Target, ribosomal RNA small subunit methyltransferase G from Lachnospiraceae: MNRNYSYLVNTLSSWNFSLSDKQIQQLDLFYELLVEKNKVMNLTAITEFDDVLVKHFADSLSICTVLPSDVKTVCDLGTGAGFPGIPMAIAYPEISFTLIDSLNKRIKFLQEVVDALGLTNVTLVHARAEEAGRGKNYREHFDLVVSRAVANIATLSEYCLPLVKINGYFISFKSGDIKDEIEASGSAVKKLGGTMTEPMYFTIPETDISRSFLIINKEKNTPKAYPRKAGTPSKEPLK

Starting design, a 77-residue minibinder: MDDFLRNALREFRRQFPGKTKEELIRLERRDPDVYERFVVFVKELAYQPGAGSVSIEDGDDDELRDAFIDRLFSLDE

The two are predicted to dock like this:
Amino acid sequence: MNRNYSYLVNTLSSWNFSLSDKQIQQLDLFYELLVEKNKVMNLTAITEFDDVLVKHFADSLSICTVLPSDVKTVCDLGTGAGFPGIPMAIAYPEISFTLIDSLNKRIKFLQEVVDALGLTNVTLVHARAEEAGRGKNYREHFDLVVSRAVANIATLSEYCLPLVKINGYFISFKSGDIKDEIEASGSAVKKLGGTMTEPMYFTIPETDISRSFLIINKEKNTPKAYPRKAGTPSKEPLK
Amino acid sequence: MDDFLRNALREFRRQFPGKTKEELIRLERRDPDVYERFVVFVKELAYQPGAGSVSIEDGDDDELRDAFIDRLFSLDE
């Protein structure tokens, strides 16, 4: 390995988390596959190695500061280029991951990544979020659903909470101060069976990048009316 | 917010040299690959601090995209 992972190792160490040499080699191979595929597919605008270390790898693995210890099954809904799902699957080989994305070509790329890295704990699913939330194989089956997708909390909650088991969690990767967004979404989250907790704010080490986690506890079943028909959660966020 | 938009416009001009506001509005029809690259760019910008209430989904919410384009170019007058 010829790229320098010291920043990531030190950052994770500051969060009381460590990766083995094999796990770092898996991340490095993912970086290579990502940058090469990105020449012919629009996966990410963030391709410089030092930027990928901060904005994709350290960002994704910051979940280690809030990941509940009992989680055995995780869904990454709207995984895109594989964030946070692929870094998490590398870091937590004992957890089973389901990565869902609506674009088949991204899912096919991620299958190439999973195969090349030798990951055995990842299942890839080509589906819209609304379809997954109605699917009997996925609805209310996950201990944790994560999302780094960009949408308001009400929309994300309608996509994600239907997938979460009772007593499980939805953790949303957010950026900056989200107090107003939380206030605007409280009724929607409650209708979906969730209970908001206080957000966690932090800065990615050695940067001025402000991040936040919103953690929503799944306390009740999501009513069968949700998620609504494809397109509706985005166009008319639940109130 | 102003610092975010200044940085966003600088980065936009670097990654999409010569593209105008008018060309972006028509981009989905005229050059779907460049449009897809632009959508990815916007989503990653929106995940940064200071972006405000940006919501871009895979799909066809043209009003939100046009509003973001308007914000991005607002610094040009």

The site ran from a target loop, N42 to I46, past D59 and R148 to V150, F173 and R211, with the basic K105 and R106 alongside. The binder met it mainly through its third helix and the loop that follows. All structures and outcomes here were computed, and none was measured. Each step made one or more swaps in the parent sequence, meaning the best binder up to that point.

## Step 1: E44Q + Y47Q + Q48H

The binder's E44 hydrogen-bonded to the target's T44 and the backbone of A45. Its Y47 hydrogen-bonded to the target's D59 and lay against R148, F173 and R211, while its Q48 only grazed the target.

Given these swaps, the variant was expected to fall far short of the parent sequence in binding. It could not be placed reliably on the target. Losing a carboxylate and an aromatic ring together probably weakened two anchors at once.

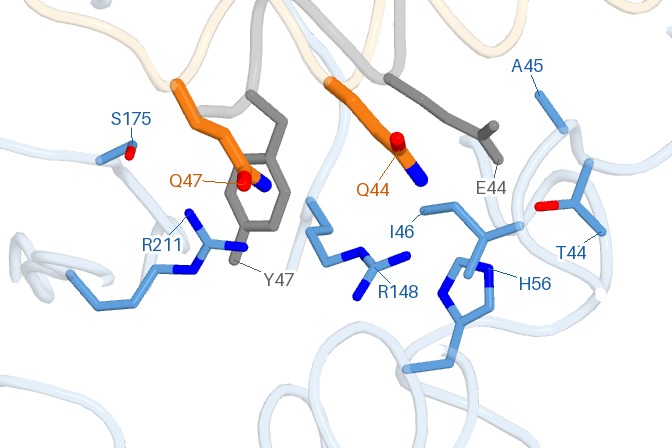
Y47Q and E44Q, overlaid on the parent's pose near the target's T44, A45, R148 and R211, with old side chains gray, new ones orange and target residues blue. Only one of the repeated predictions is pictured each time, with dashes for its possible hydrogen bonds; the text follows the consensus of the predictions, so the two can differ.

## Step 2: E44D + A46Y + D58F

Besides E44, this step changed the binder's A46, which rested on the target's V150, and D58, which formed a salt bridge with the target's R106.

The predicted result was a large impairment, with no dependable binding geometry. Aspartate keeps glutamate's charge but is one carbon shorter, so it may not have reached the target loop. The lost salt bridge could also have contributed.

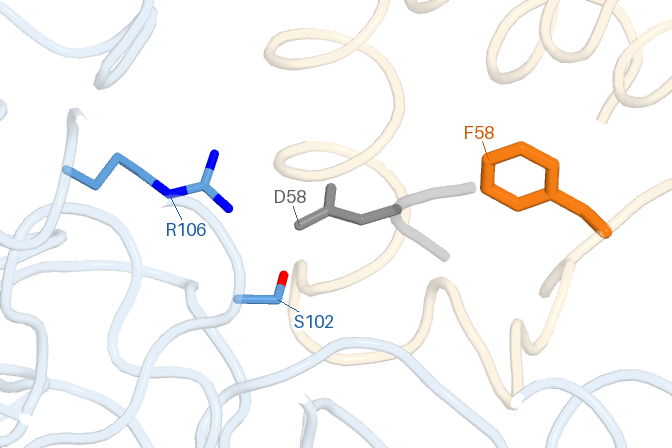
D58F beside the target's S102 and R106, overlaid on the parent's pose.

## Step 3: E36K + E44Q + E57D

The binder's E36 hydrogen-bonded to the target's N42 and paired with K105. Binder E44 held the target loop, and binder E57 brushed the surface around the target's V150.

With these swaps applied, binding was presumably much reduced, and the binder's placement became uncertain. A lysine facing the target's K105 would turn attraction into repulsion, a plausible cost on top of neutralizing E44.

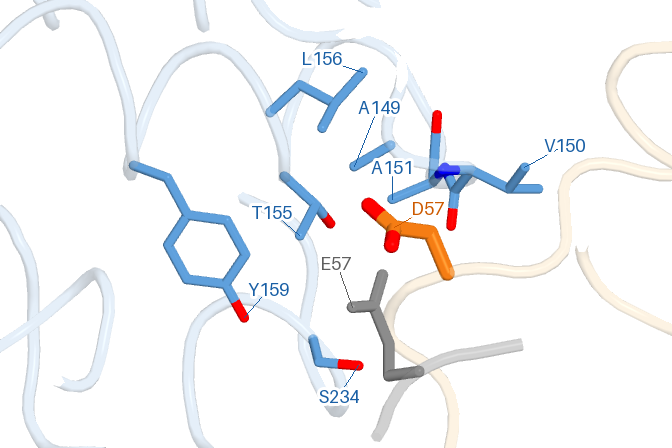
E57D near the target's V150, A151, T155 and S234, overlaid on the parent's pose.

## Step 4: E36I + E44G + P49A

Both glutamates that gripped the target's N42 to I46 loop were replaced, along with the binder's P49, which sat against the target's I209 and S210.

Predicted binding worsened sharply, and no clear arrangement emerged. Neither isoleucine nor glycine can make side-chain hydrogen bonds, and glycine also tends to destabilize a helix.

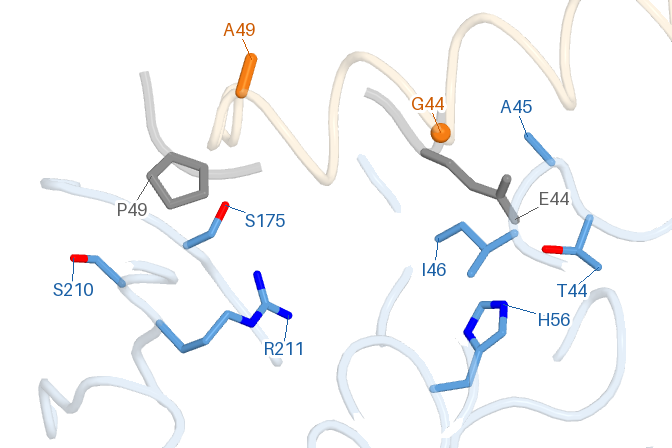
E44G and P49A with the target's T44, A45, I46 and S210.

## Step 5: A46V + Y47S

The binder's A46 touched the target's V150, and its neighbor Y47 spanned the surface from the target's D59 to R211.

Modelled binding was severely impaired, leaving no trustworthy view of the contacts. Serine keeps a hydroxyl but has little of tyrosine's reach or bulk, so it probably left that surface uncovered. Valine's modest helix propensity may have added to the loss.

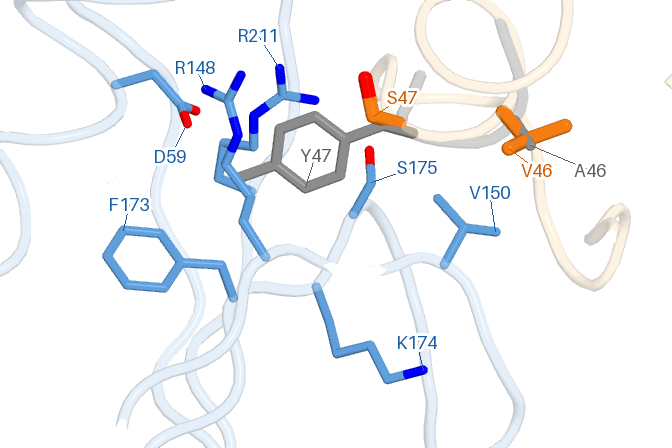
Y47S and A46V among the target's D59, R148, V150, F173 and R211, overlaid on the parent's pose.

## Step 6: V40Y + K43R + A46L

The binder's V40 nestled against the target's N42 and T44. Its K43 skimmed the target's V150, where A46 also rested.

This variant was predicted to bind far less tightly than the parent sequence, and it found no convincing position. Tyrosine may have been too large to fit against the target loop, although all three side chains grew and none was tested separately here.

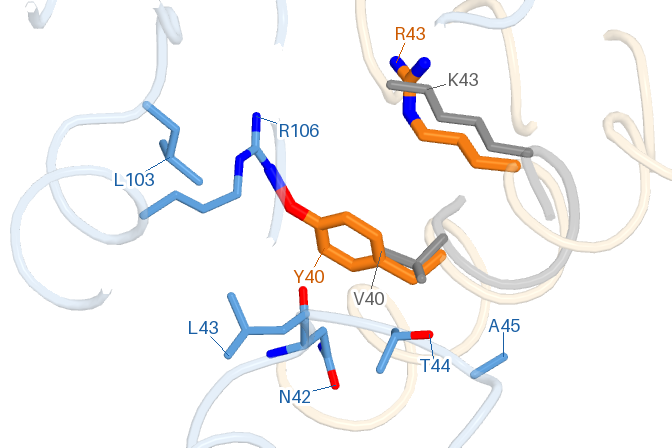
V40Y and K43R near the target's N42, T44, L103 and R106.

## Step 7: E36D + E44G + Q48M

The binder's E36 engaged the target's N42 and K105, its E44 engaged T44 and A45, and its Q48 made glancing contact with S175 and R211.

The variant was expected to bind much more weakly than the parent sequence, and its docking was unresolved. Keeping a negative charge at binder position 36 was not enough in this combination. Removal of the E44 side chain was again a likely cause.

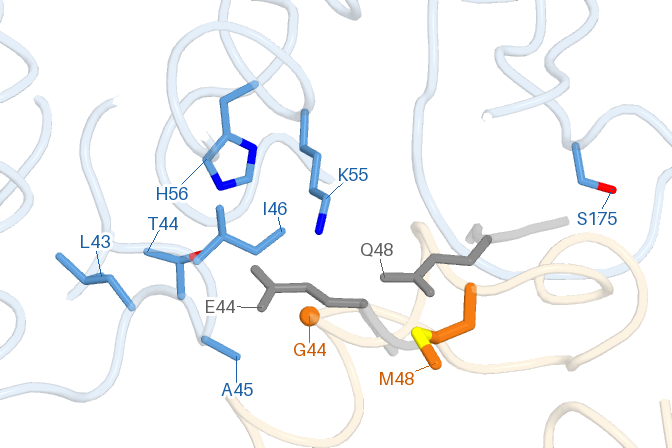
E44G and Q48M with the target's T44, A45, I46, K55 and S175.

## Step 8: V40L + P49N

The binder's V40 lay against the target's N42 and T44, and its P49 against I209 and S210.

The pair was a probable wash, and the parent sequence stayed. Leucine additionally reached the target's L43, and binder Q48 settled against target K55. However, the asparagine made no lasting contact, binder A46 left target V150, and binder Y47 lost its backbone hydrogen bond to target R211. Gains and losses may have cancelled.

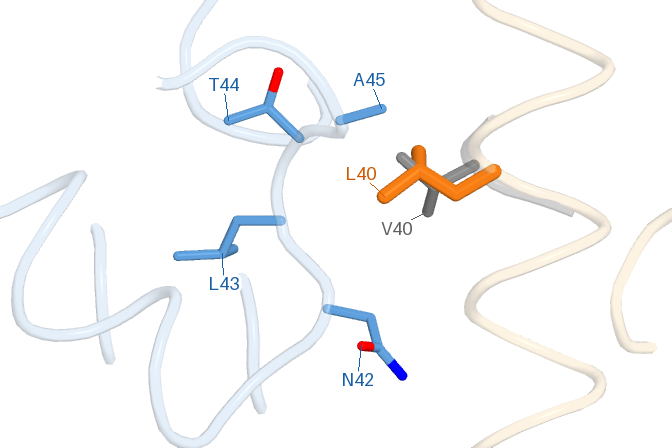
V40L against the target's N42, L43, T44 and A45.

## Step 9: Y47L + Q48F + E57Y

The binder's Y47 had an extensive footprint, including its hydrogen bond to the target's D59. Binder Q48 and E57 were only marginally involved.

With these swaps, predicted binding was enhanced, and the variant became the parent sequence. The binder shifted on the target. Its L47 lay against the target's R148 and V150 and kept the backbone hydrogen bond to R211. Its F48 spread across the target's I46, K55, D59, I209 and R211. Binder Y57 met target V150 and A151, and binder F41 picked up target A45.

The aromatic anchor had apparently moved along by one residue. A phenyl ring suits a surface made of isoleucines and the hydrocarbon stems of lysine and arginine, though the gain belongs to the three swaps jointly.

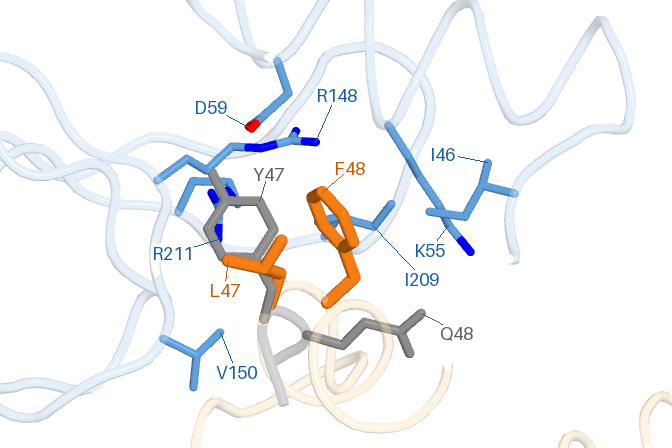
Y47L and Q48F among the target's I46, K55, D59, R148, V150, I209 and R211.

## Step 10: A46M + S53Q + E63I

In the shifted pose, the binder's A46 only grazed the target's V150. Binder S53 hydrogen-bonded to the backbone of target G176, and binder E63 had no steady partner.

Computed binding held, and the swaps were not kept. The methionine and glutamine merely brushed the target's S175 and D177, respectively, the isoleucine made no lasting contact, and binder Y57 lost target A151. The serine's hydrogen bond seemed dispensable.

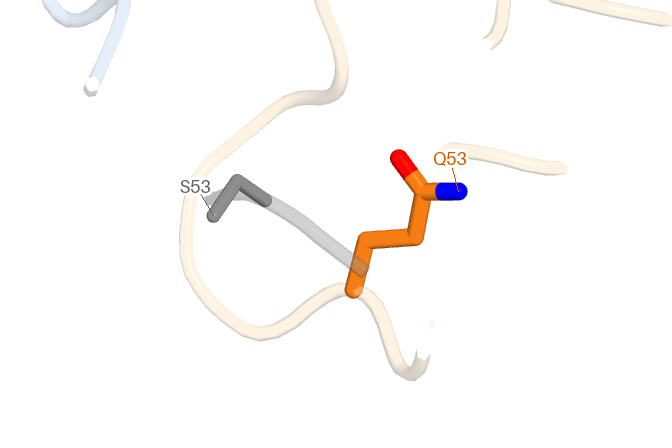
S53Q, with the old binder overlaid on the new pose and no target residue close enough to draw.

## Step 11: V40I

By this point the binder's V40 rested only on the target's T44.

Modelled binding improved, and the swap was carried forward. Isoleucine touched the target's N42, L43 and T44, suggesting that one extra carbon filled space along the loop. Leucine had reached the same residues in step 8 without a net gain, but in a different parent and alongside another swap.

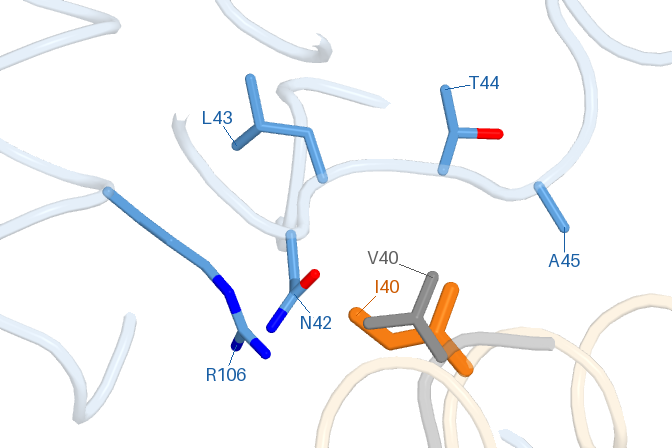
V40I beside the target's N42, L43, T44, A45 and R106.

## Step 12: K43Y + S55K

The binder's K43 leaned on the target's V150, and its S55 was just within reach of the target's D177.

The variant was predicted to bind less tightly than the parent sequence. Tyrosine still touched the target's V150 but found nothing new, and the introduced lysine formed no salt bridge with target D177. The contacts do not clearly explain the decline.

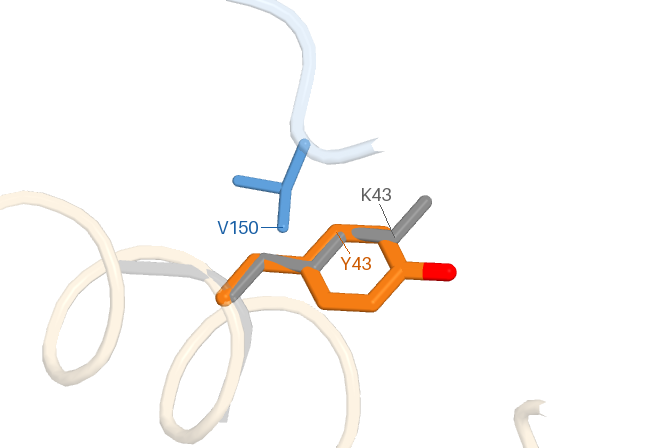
K43Y next to the target's V150.

## Step 13: A46L + R65K

The binder's A46 made only light contact with the target's V150 and S175. Its R65, in the fourth helix, had no stable target contact.

Given this pair, the variant was expected to surpass the parent sequence, and it took its place. Leucine settled onto the target's V150 while the lysine stayed unengaged, so hydrophobic packing is the likelier explanation. A46L had also been part of step 6, a reminder that a poor combination does not condemn each of its swaps.

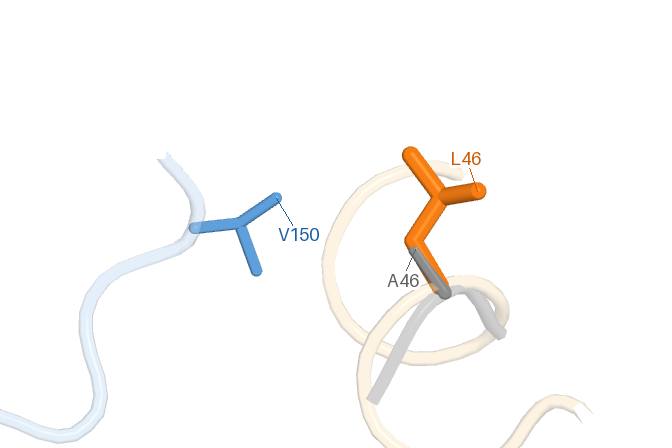
A46L next to the target's V150.

## Step 14: K19M

The binder's K19 sat in a loop, with no persistent target contact.

This was a probable wash for binding, and it was not retained. Methionine did not engage the target either, consistent with a position outside the interface.

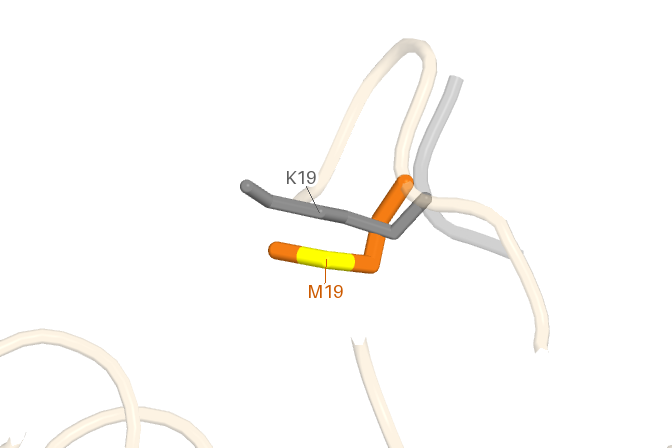
K19M, with no target residue near enough to be shown.

## Step 15: D33N + E36R + E44R

The binder's D33 and E36 both hydrogen-bonded to the target's N42, and E36 also paired with K105. Binder E44 still held the target's T44 and A45.

With these swaps, binding was presumably far weaker, and no reliable complex was obtained. The helix lost three negative charges and gained two positive ones. Arginine would be expected to repel the target's K105 and cannot accept hydrogen bonds as a carboxylate does.

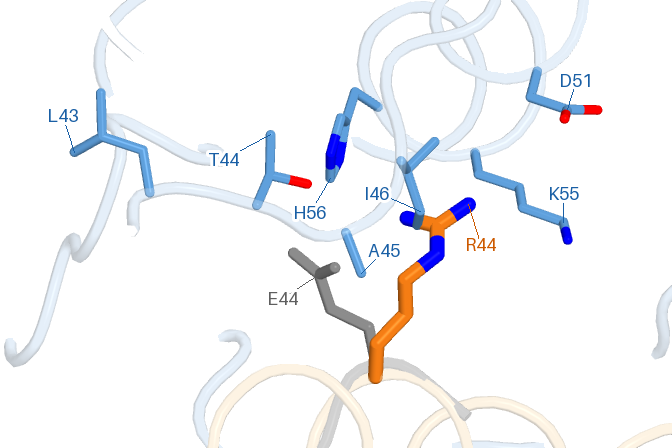
E44R near the target's T44, A45, I46 and K55, overlaid on the parent's pose.

## Step 16: V34L + P49G + D66N

Of these binder residues, only P49 touched the target consistently, now at S175.

Predicted binding improved, and all three swaps joined the parent sequence. Glycine scarcely reached the target's S175, and the other two stayed out of contact, so the contacts do not account for the gain. A more flexible backbone just after the binder's F48 is one possibility.

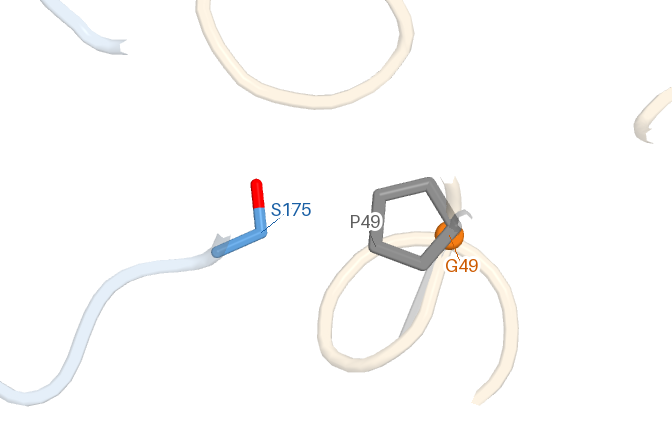
P49G near the target's S175.

## Step 17: F41Y + E44K + F48H

The binder's F41 rested on the target's A45, its E44 hydrogen-bonded to the same loop, and its F48 covered the patch around the target's I46 and I209.

Computed binding was greatly impaired, and the binder's position was left in doubt. Reversing the charge at binder position 44 and putting a smaller, more polar ring at 48 probably disrupted both anchors.

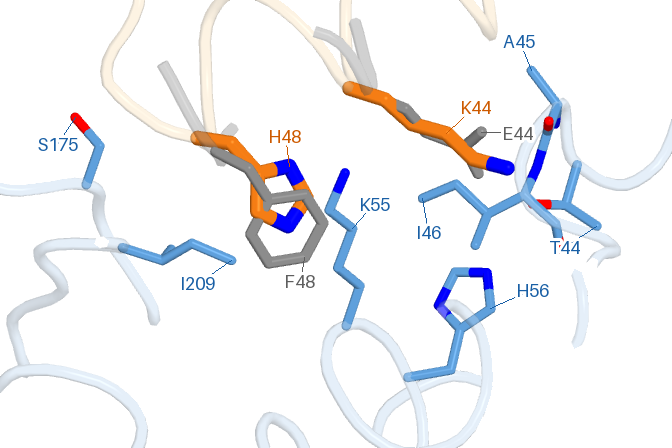
F48H and E44K near the target's T44, A45, I46, K55 and I209, overlaid on the parent's pose.

## Step 18: Q15W + D58L

The binder's Q15, in the first helix, grazed the target's A45. Its D58 now hydrogen-bonded to the target's N152 and touched P237.

The variant was predicted to bind less tightly than the parent sequence. Neither replacement kept a steady contact. Leucine cannot reproduce the aspartate's hydrogen bond, which may explain the loss.

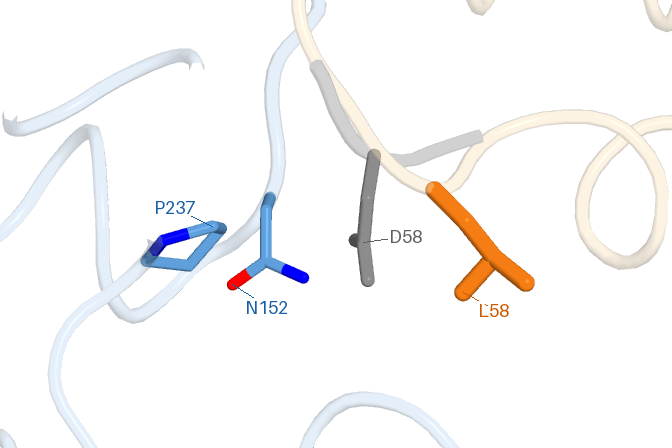
D58L near the target's N152 and P237.

## What this target wants

The best design came from step 16 and carried V34L + V40I + A46L + Y47L + Q48F + P49G + E57Y + R65K + D66N. It was predicted to bind far better than the start, with a confidently modelled interface.

Final sequence: MDDFLRNALREFRRQFPGKTKEELIRLERRDPDLYERFVIFVKELLLFGGAGSVSIYDGDDDELKNAFIDRLFSLDE

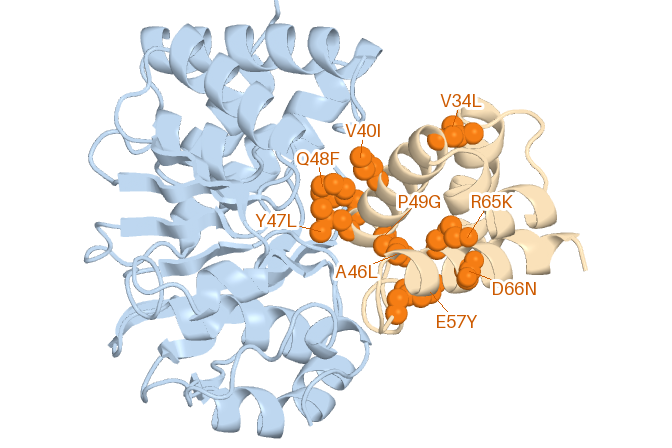
The final complex, with the target pale blue, the binder pale orange and side chains that differ from the start as orange spheres.

The predictions favor a helix that meets the target's N42 to I46 loop with acidic side chains: D33 and E36 at the target's N42, with E36 also pairing with K105, and E44 at the target's T44 and A45. Every variant that replaced binder E44 fared far worse, even with aspartate or glutamine, although that swap was never made alone.

They also favor fitted hydrophobic packing. Isoleucine at binder position 40 was the only gain traced to a single swap. Leucines at 46 and 47 covered the target's V150, and phenylalanine at 48 lay across the target's I46, K55, D59, I209 and R211. In the following loop, binder D58 hydrogen-bonded to target N152, binder G59 to the backbone of target S234, and binder D60 paired with target K235.

The changes to avoid, judging from combined swaps, are positive charges at binder positions 36 and 44, tyrosine at 40, polar replacements for the hydrophobic anchors at 47 and 48, and a nonpolar residue in place of D58.